Q: The target is a head-tail adaptor protein from an unclassified Sphingomonas.

Target sequence: MRAGRLDRQIGICKYGIVTNEGGDDVEGFAPALAVAAGIKHLPGAERLQSAENAAMAPTVFLIRWSPDLDPDAPTGINPKDRIEYPVASGRFLNVTSAIELGRRDTIEIAATGAAD

Starting minibinder: HFSKKELRELLRKIRKNEYKLLKEIAEKYGLKRVAIQQFPNAVWVYYRNEKGKIVAVRYNENGEPISVLTSLGSLGKSHSLEERRKAIIRVLSQ

A model of the two together, with the target as the first chain:
Amino acid sequence: MRAGRLDRQIGICKYGIVTNEGGDDVEGFAPALAVAAGIKHLPGAERLQSAENAAMAPTVFLIRWSPDLDPDAPTGINPKDRIEYPVASGRFLNVTSAIELGRRDTIEIAATGAAD
Amino acid sequence: HFSKKELRELLRKIRKNEYKLLKEIAEKYGLKRVAIQQFPNAVWVYYRNEKGKIVAVRYNENGEPISVLTSLGSLGKSHSLEERRKAIIRVLSQ
């Protein structure tokens, strides 16, 4: 992976049973973990569609592979997770797929804007 | 998945290793544990500093740190304790 292509940051929000500061177990999203990412623009995403379709257009993120985020790992990125982008913005995209590219090189994460 | 008793025991073991990994860092940057997420045979513990920066540490079922997860990547078994600590500091000092 060329480091220069990872020119943005995203927040990875893992879904699951999370123990909060008060000690309560809550089913929900863990705090966003900022990671360096590139954005892969899909054909047609650069041309504005109707307002109704713009929030449904997939966004594809590229991050460096790691054993903790590997889609095949128990801790890996999966469709229950969400992406905060921009980081700390409160704007979330729902993960639709995550796949390994190359051999332990890159993870490609497809995500769509939140419906409703 | 851990029972409540197992998780309590695991957190006790984590506290010892957490001290070795984070003590000076936690004091300098105001680092607080803010969440724990359970996985099979491991937990991720999330820490936040005064600026709101997050790092996570993955601990195995014996409370040993397996990896440190930062914006610079995952630093695991092939990285020394000092390499992990430096990566944490680098993220928290941004």

A: All structures and outcomes here are computed predictions, with no binding measurements behind them.

Q: The first step makes two changes in the binder's first strand, A35L and I36T. How does it fare?

A: It underperforms the starting design, our initial reference, by a wide margin in silico. Ala35 rests on the target's Pro31, and leucine also reaches Val18 and Ala30, while position 36 keeps its backbone hydrogen bond to the target's Thr19. However, the binder's Val34 and Arg48 both lose the target's Glu21. Extra bulk may shift the strand, or threonine may support it less well than isoleucine. Neither change is kept.

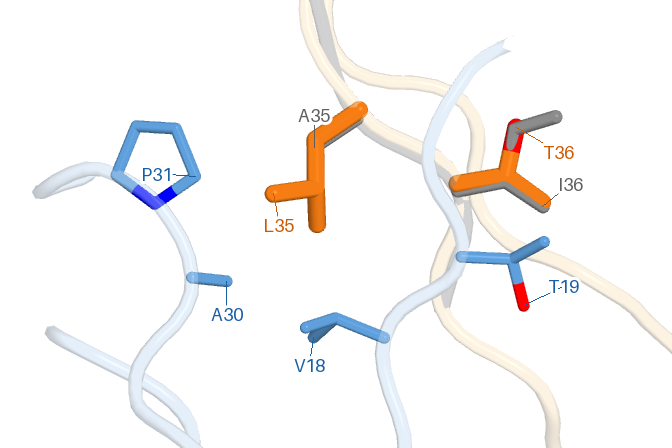
A35L and I36T beside the target's Val18, Thr19, Ala30 and Pro31, with old side chains gray, new ones orange and target residues blue. These views use one predicted model apiece and draw its polar contacts as dashes; the description keeps to bonds found in a majority of the models.

Q: What about A56F in the third strand, with S67T in the fourth?

A: This pair underperforms in silico. Ala56 only grazes the target's Leu33, whereas phenylalanine lies against Leu33 and Asp68. Threonine preserves Ser67's hydrogen bond to Asp68 and packs against it too. These added contacts don't explain the decline, and the reference stands.

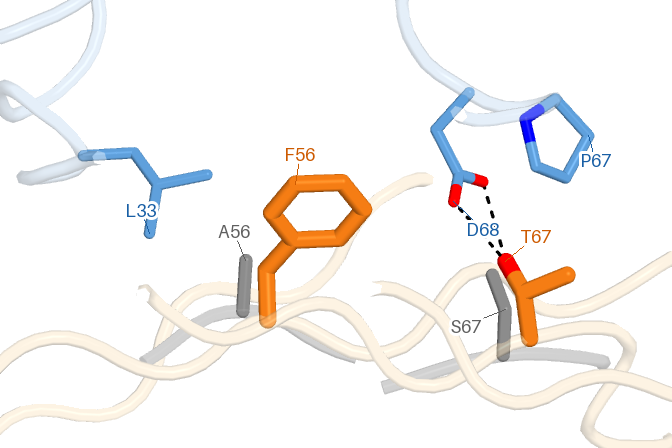
A56F and S67T with the target's Leu33, Pro67 and Asp68.

Q: And Y46W, in the second strand?

A: In silico, it underperforms heavily and is dropped. Tryptophan covers the target's Ala30 and Pro31 as tyrosine does, but the binder's Val34, Gln37 and Phe39 lose their packing on Glu21, Val18 and Lys14, respectively. The larger ring may push the neighbouring strand away from the target.

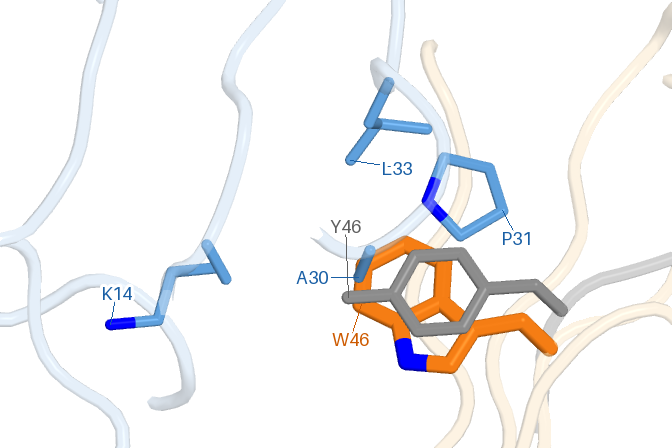
Y46W with the target's Lys14, Ala30, Pro31 and Leu33.

Q: What does L7K do in the first helix?

A: It matches the reference in silico. Leu7 just brushes the target's Thr19, while lysine hydrogen-bonds to it and forms a salt bridge with Asp25. Such pairs may gain little when water competes for both partners. Leucine stays.

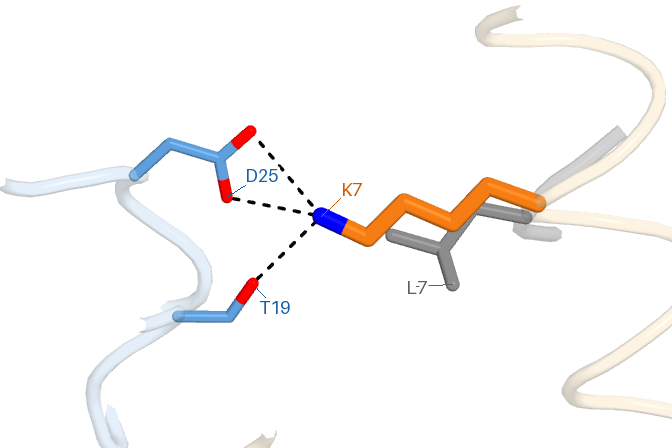
L7K with the target's Thr19 and Asp25.

Q: Next come L69H in the fourth strand and S74N in the following loop.

A: The result is level in silico, so neither is adopted. Histidine retains the binder leucine's packing on the target's Leu33 and Asp68, hydrogen-bonds to Asp68 and touches the target's own Leu69. Asparagine keeps Ser74's bond to Asp68 and also meets Ser66. This patch seems to accept several polar arrangements.

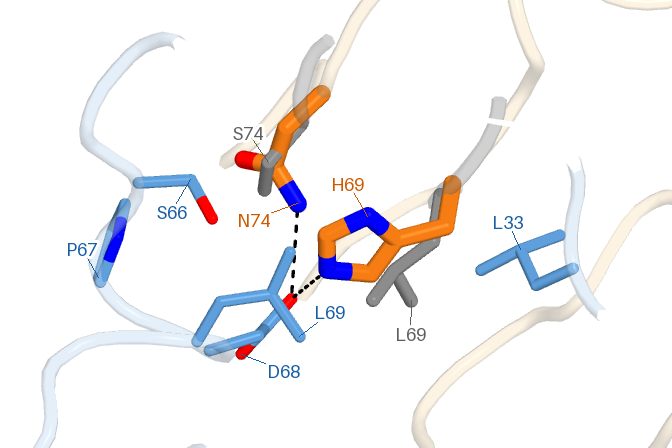
L69H and S74N with the target's Leu33, Ser66, Asp68 and Leu69.

Q: How about Y46L together with S67E?

A: That step underperforms severely in silico and is discarded. The complex has no reliable predicted arrangement, so new contacts can't be described. Leucine removes the ring that covers the target's Ala30 and Pro31, and glutamate puts a negative charge where serine bonds to the negative Asp68. Either could be responsible.

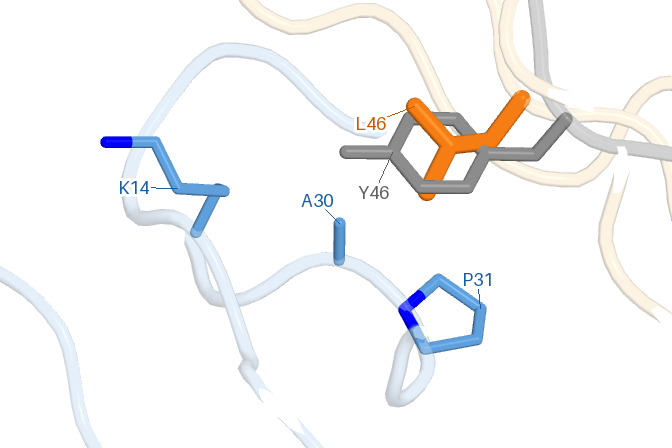
Y46L with the target's Lys14, Ala30 and Pro31.

Q: What happens with Q38H, in the first strand?

A: It outperforms the reference in silico. Gln38 makes only glancing contact with the target's Ile17 and Asp25. Histidine packs against Ile17 and hydrogen-bonds to Thr19, and its backbone now bonds to that of Ile17. The binder's Leu7 also settles onto Thr19, although Arg48 loses its salt bridge to Glu21. A ring that both packs and hydrogen-bonds plausibly helps the two proteins' strands pair. This design becomes the reference.

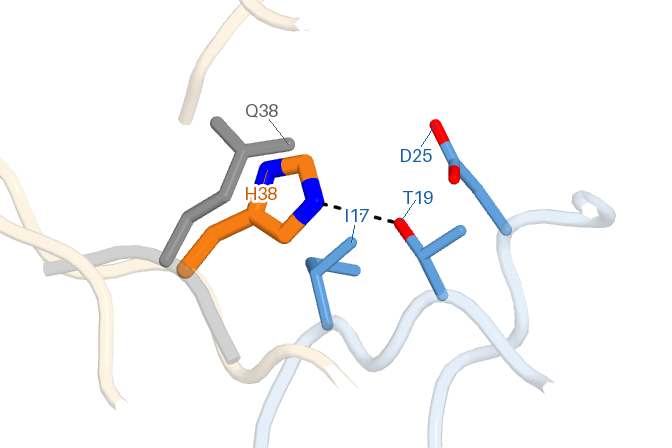
Q38H with the target's Ile17, Thr19 and Asp25.

Q: And L69I, in the binder's fourth strand?

A: Performance in silico is essentially unchanged. Like leucine, isoleucine packs on the target's Asp68. It gives up Leu33, but the binder's Trp44, Tyr46 and Ile54 now touch that residue, perhaps compensating. The change is not retained.

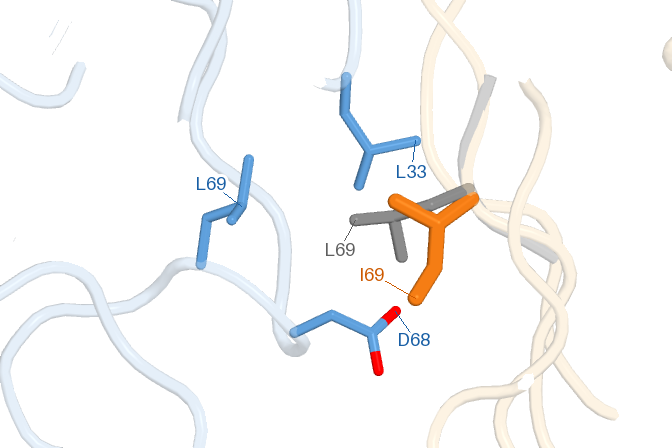
L69I with the target's Leu33, Asp68 and Leu69.

Q: What follows from L7T in the first helix and I54F in the third strand?

A: The design underperforms sharply in silico. Threonine loses Leu7's contact with the target's Thr19. Phenylalanine presses on Pro31, which Ile54 only skims. Elsewhere, the binder's Gln37 leaves Lys14, its Leu69 leaves Asp68, and Ser71 loses a backbone bond to Ala34. Such scattered losses suggest the binder shifts, though either change could cause that. Both are set aside.

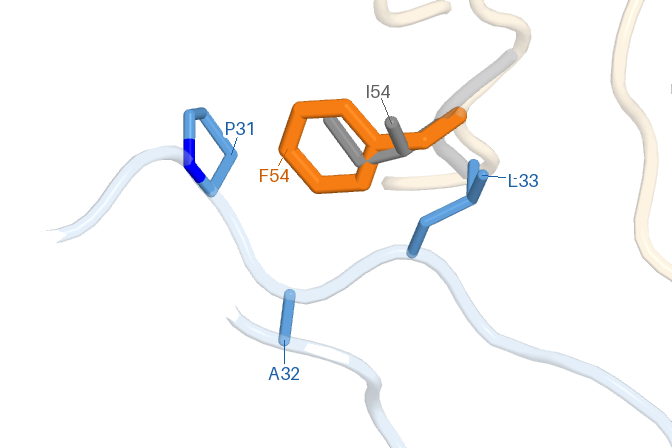
I54F with the target's Pro31, Ala32 and Leu33.

Q: Now Q37L in the first strand, with A42S in the second?

A: Together they outperform the reference in silico and are carried forward. Gln37 packs on the target's Lys14 and Val18 and hydrogen-bonds to the backbone of Tyr15. Leucine instead lies against Lys14, Gly16 and Ala30, a surface that may suit a nonpolar side chain. The binder's Arg48 regains Glu21, and Ser71 moves its backbone bond from Ala34 to Ala36. Position 42 has no lasting target contact either way, but an indirect contribution can't be excluded.

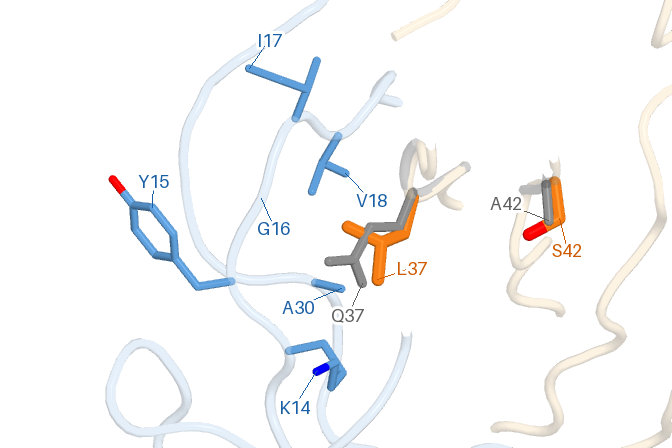
Q37L and A42S with the target's Lys14, Tyr15, Gly16, Val18 and Ala30.

Q: What of F39L in the first strand and L72G in the loop after the fourth?

A: They perform on a par with the reference in silico and aren't kept. Leucine holds Phe39's contact with the target's Thr75 but not with Lys14, while the binder's Leu37 loses Ala30 and Trp44 loses Thr75. Glycine's backbone hydrogen-bonds to the target's Arg64, which Leu72 hardly reaches, possibly offsetting those losses.

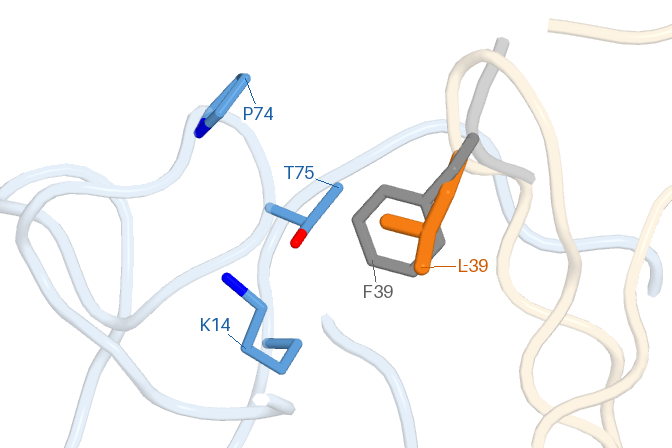
F39L with the target's Lys14, Pro74 and Thr75.

Q: Does R90E, in the second helix, matter?

A: It makes no appreciable difference in silico. Neither side chain has a persistent target contact, which probably explains why reversing the charge is tolerated. Arginine remains.

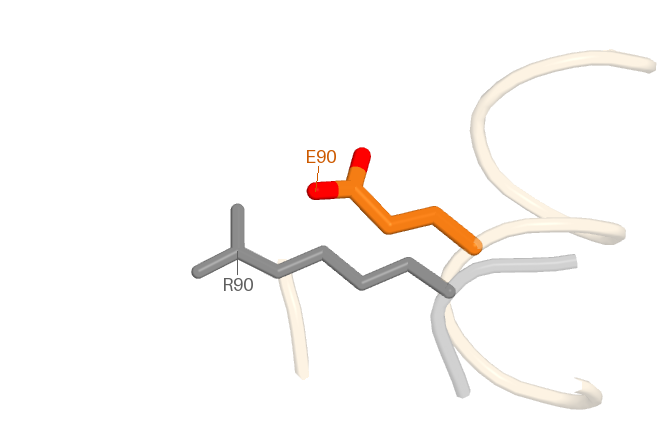
R90E, with no target residue near enough to draw.

Q: And the loop change S74H?

A: This one holds even in silico. Histidine trades serine's hydrogen bond to the target's Asp68 for one to Ser66, and packs on the target's Ser66 and Leu69. The binder's Ser71 loses its backbone bond to Ala36. Gains and losses may cancel, and serine stays.

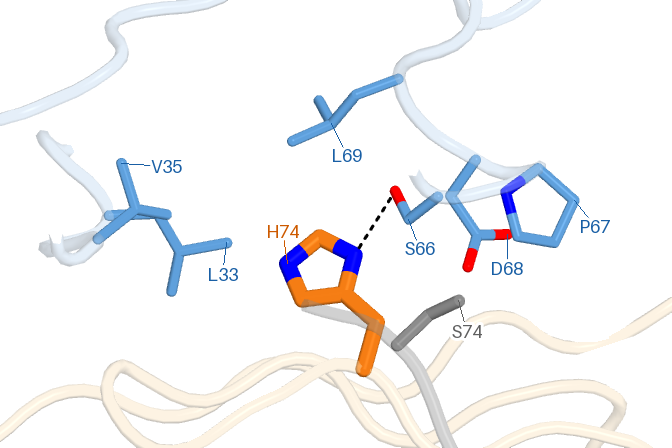
S74H with the target's Ser66, Asp68 and Leu69.

Q: In the same loop, what do L72Y and G73K do?

A: In silico, they tie with the reference, which is retained. Tyrosine, like leucine, only grazes the target's Arg64, and position 73 makes no consistent contact as glycine or lysine.

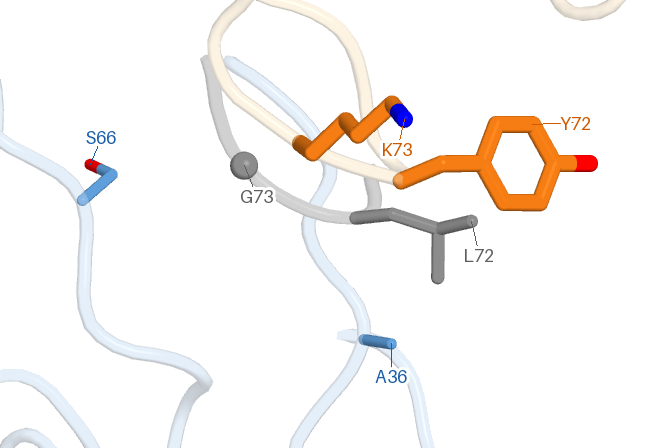
L72Y and G73K with the target's Ala36 and Ser66.

Q: Suppose L72Y comes with V34N, in the first strand?

A: The outcome is comparable in silico, and neither is taken up. Asparagine replaces valine's packing on the target's Glu21 with a hydrogen bond, while the binder's Arg48 loses its salt bridge there, perhaps an even exchange. Tyr72 makes no lasting contact.

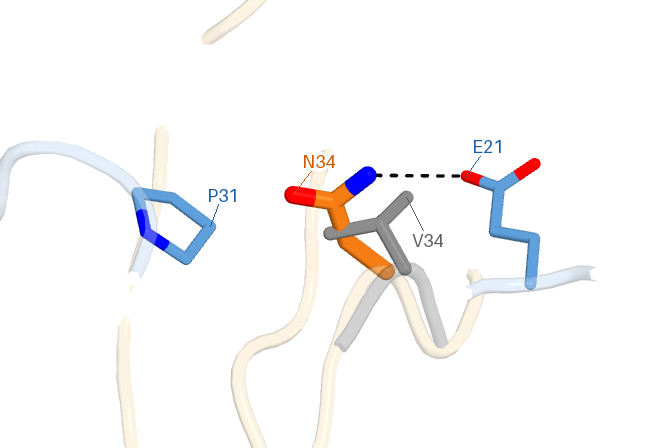
V34N with the target's Glu21 and Pro31.

Q: How do F2L, near the binder's N-terminus, and L37V fare?

A: They keep pace in silico, leaving the reference as it is. Position 2 skims the target's Asp25 either way. Valine lacks Leu37's packing on Lys14, Gly16 and Ala30, only brushing Ile17, Val18 and Ala30, so those particular leucine contacts appear dispensable.

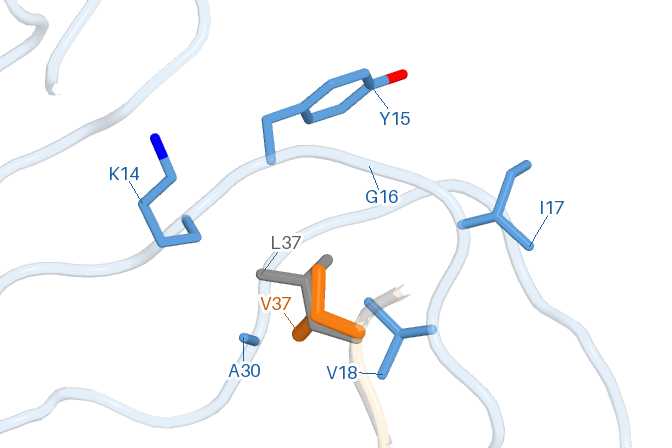
L37V with the target's Lys14, Gly16, Ile17, Val18 and Ala30.

Q: What about L72I alone?

A: Little moves in silico. Both side chains only just reach the target's Arg64, so their shape probably matters little. Leucine is kept.

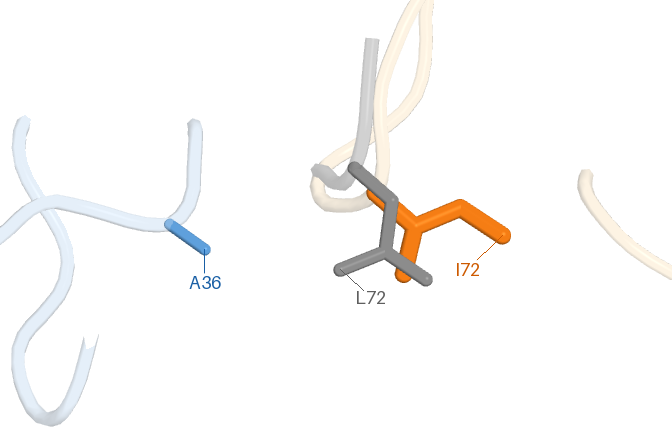
L72I with the target's Ala36.

Q: And F2M with F39Y?

A: The pair is about equal to the reference in silico and isn't adopted. Methionine skims the target's Asp25 as Phe2 does, and Tyr39 keeps Thr75 but loses Lys14. The binder's Lys4 gains a hydrogen bond to the backbone of Gly23, while Leu37 loses Ala30 and Ser71 loses Ala36.

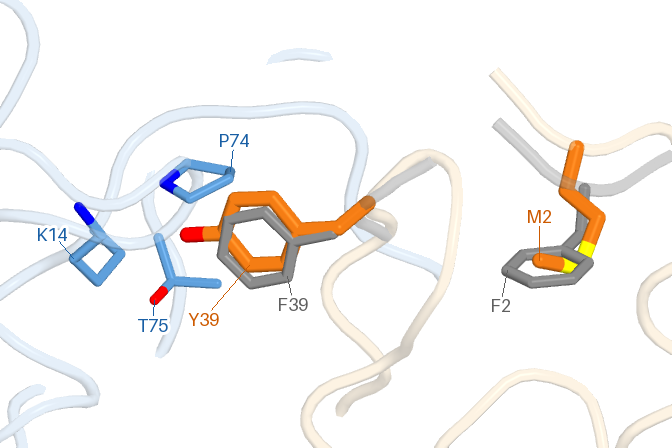
F2M and F39Y with the target's Lys14, Pro74 and Thr75.

Q: Which design comes out best overall?

A: The one carrying Q38H, Q37L and A42S. It outperforms the start in silico, with a confidently predicted interface.

Final sequence: HFSKKELRELLRKIRKNEYKLLKEIAEKYGLKRVAILHFPNSVWVYYRNEKGKIVAVRYNENGEPISVLTSLGSLGKSHSLEERRKAIIRVLSQ

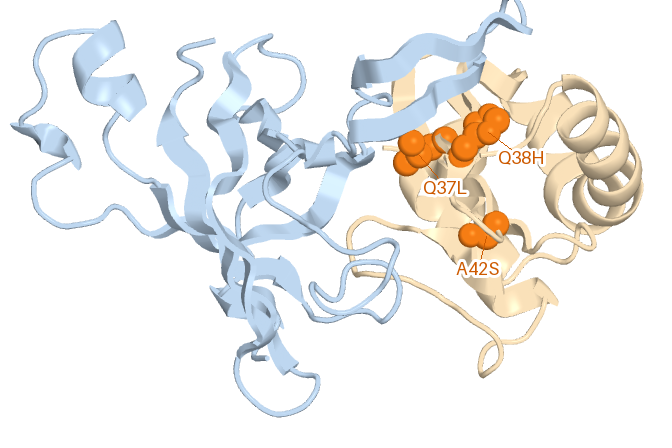
The whole final complex, with the target pale blue, the binder pale orange and side chains that differ from the start as orange spheres.

Q: What does this target want from a binder?

A: The predictions favor a first strand that pairs with the target's Ile17 and Thr19 through the backbone of binder residues 38 and 36, with histidine at 38 adding packing and a hydrogen bond. Leucine or valine suits 37, though leucine's gain comes alongside Ser42. Binder Ala35 and Tyr46 cover the target's Pro31, while Phe39 and Trp44 lie on Lys14 and Thr75, with leucine or tyrosine tolerated at 39. Hydrogen-bond donors at binder positions 58, 67 and 74 meet the target's Asp68, and Arg48 pairs with Glu21, although that bridge seems optional. Binder positions 2, 72, 73 and 90 accept the substitutions tried.

The predictions disfavor tryptophan at 46 and the combination of Leu46 with Glu67. Extra bulk at 35, 54 or 56, near the target's Pro31 and Leu33, is also suspect, though each comes with a second change. Added contacts alone are a poor guide, especially when existing ones are displaced.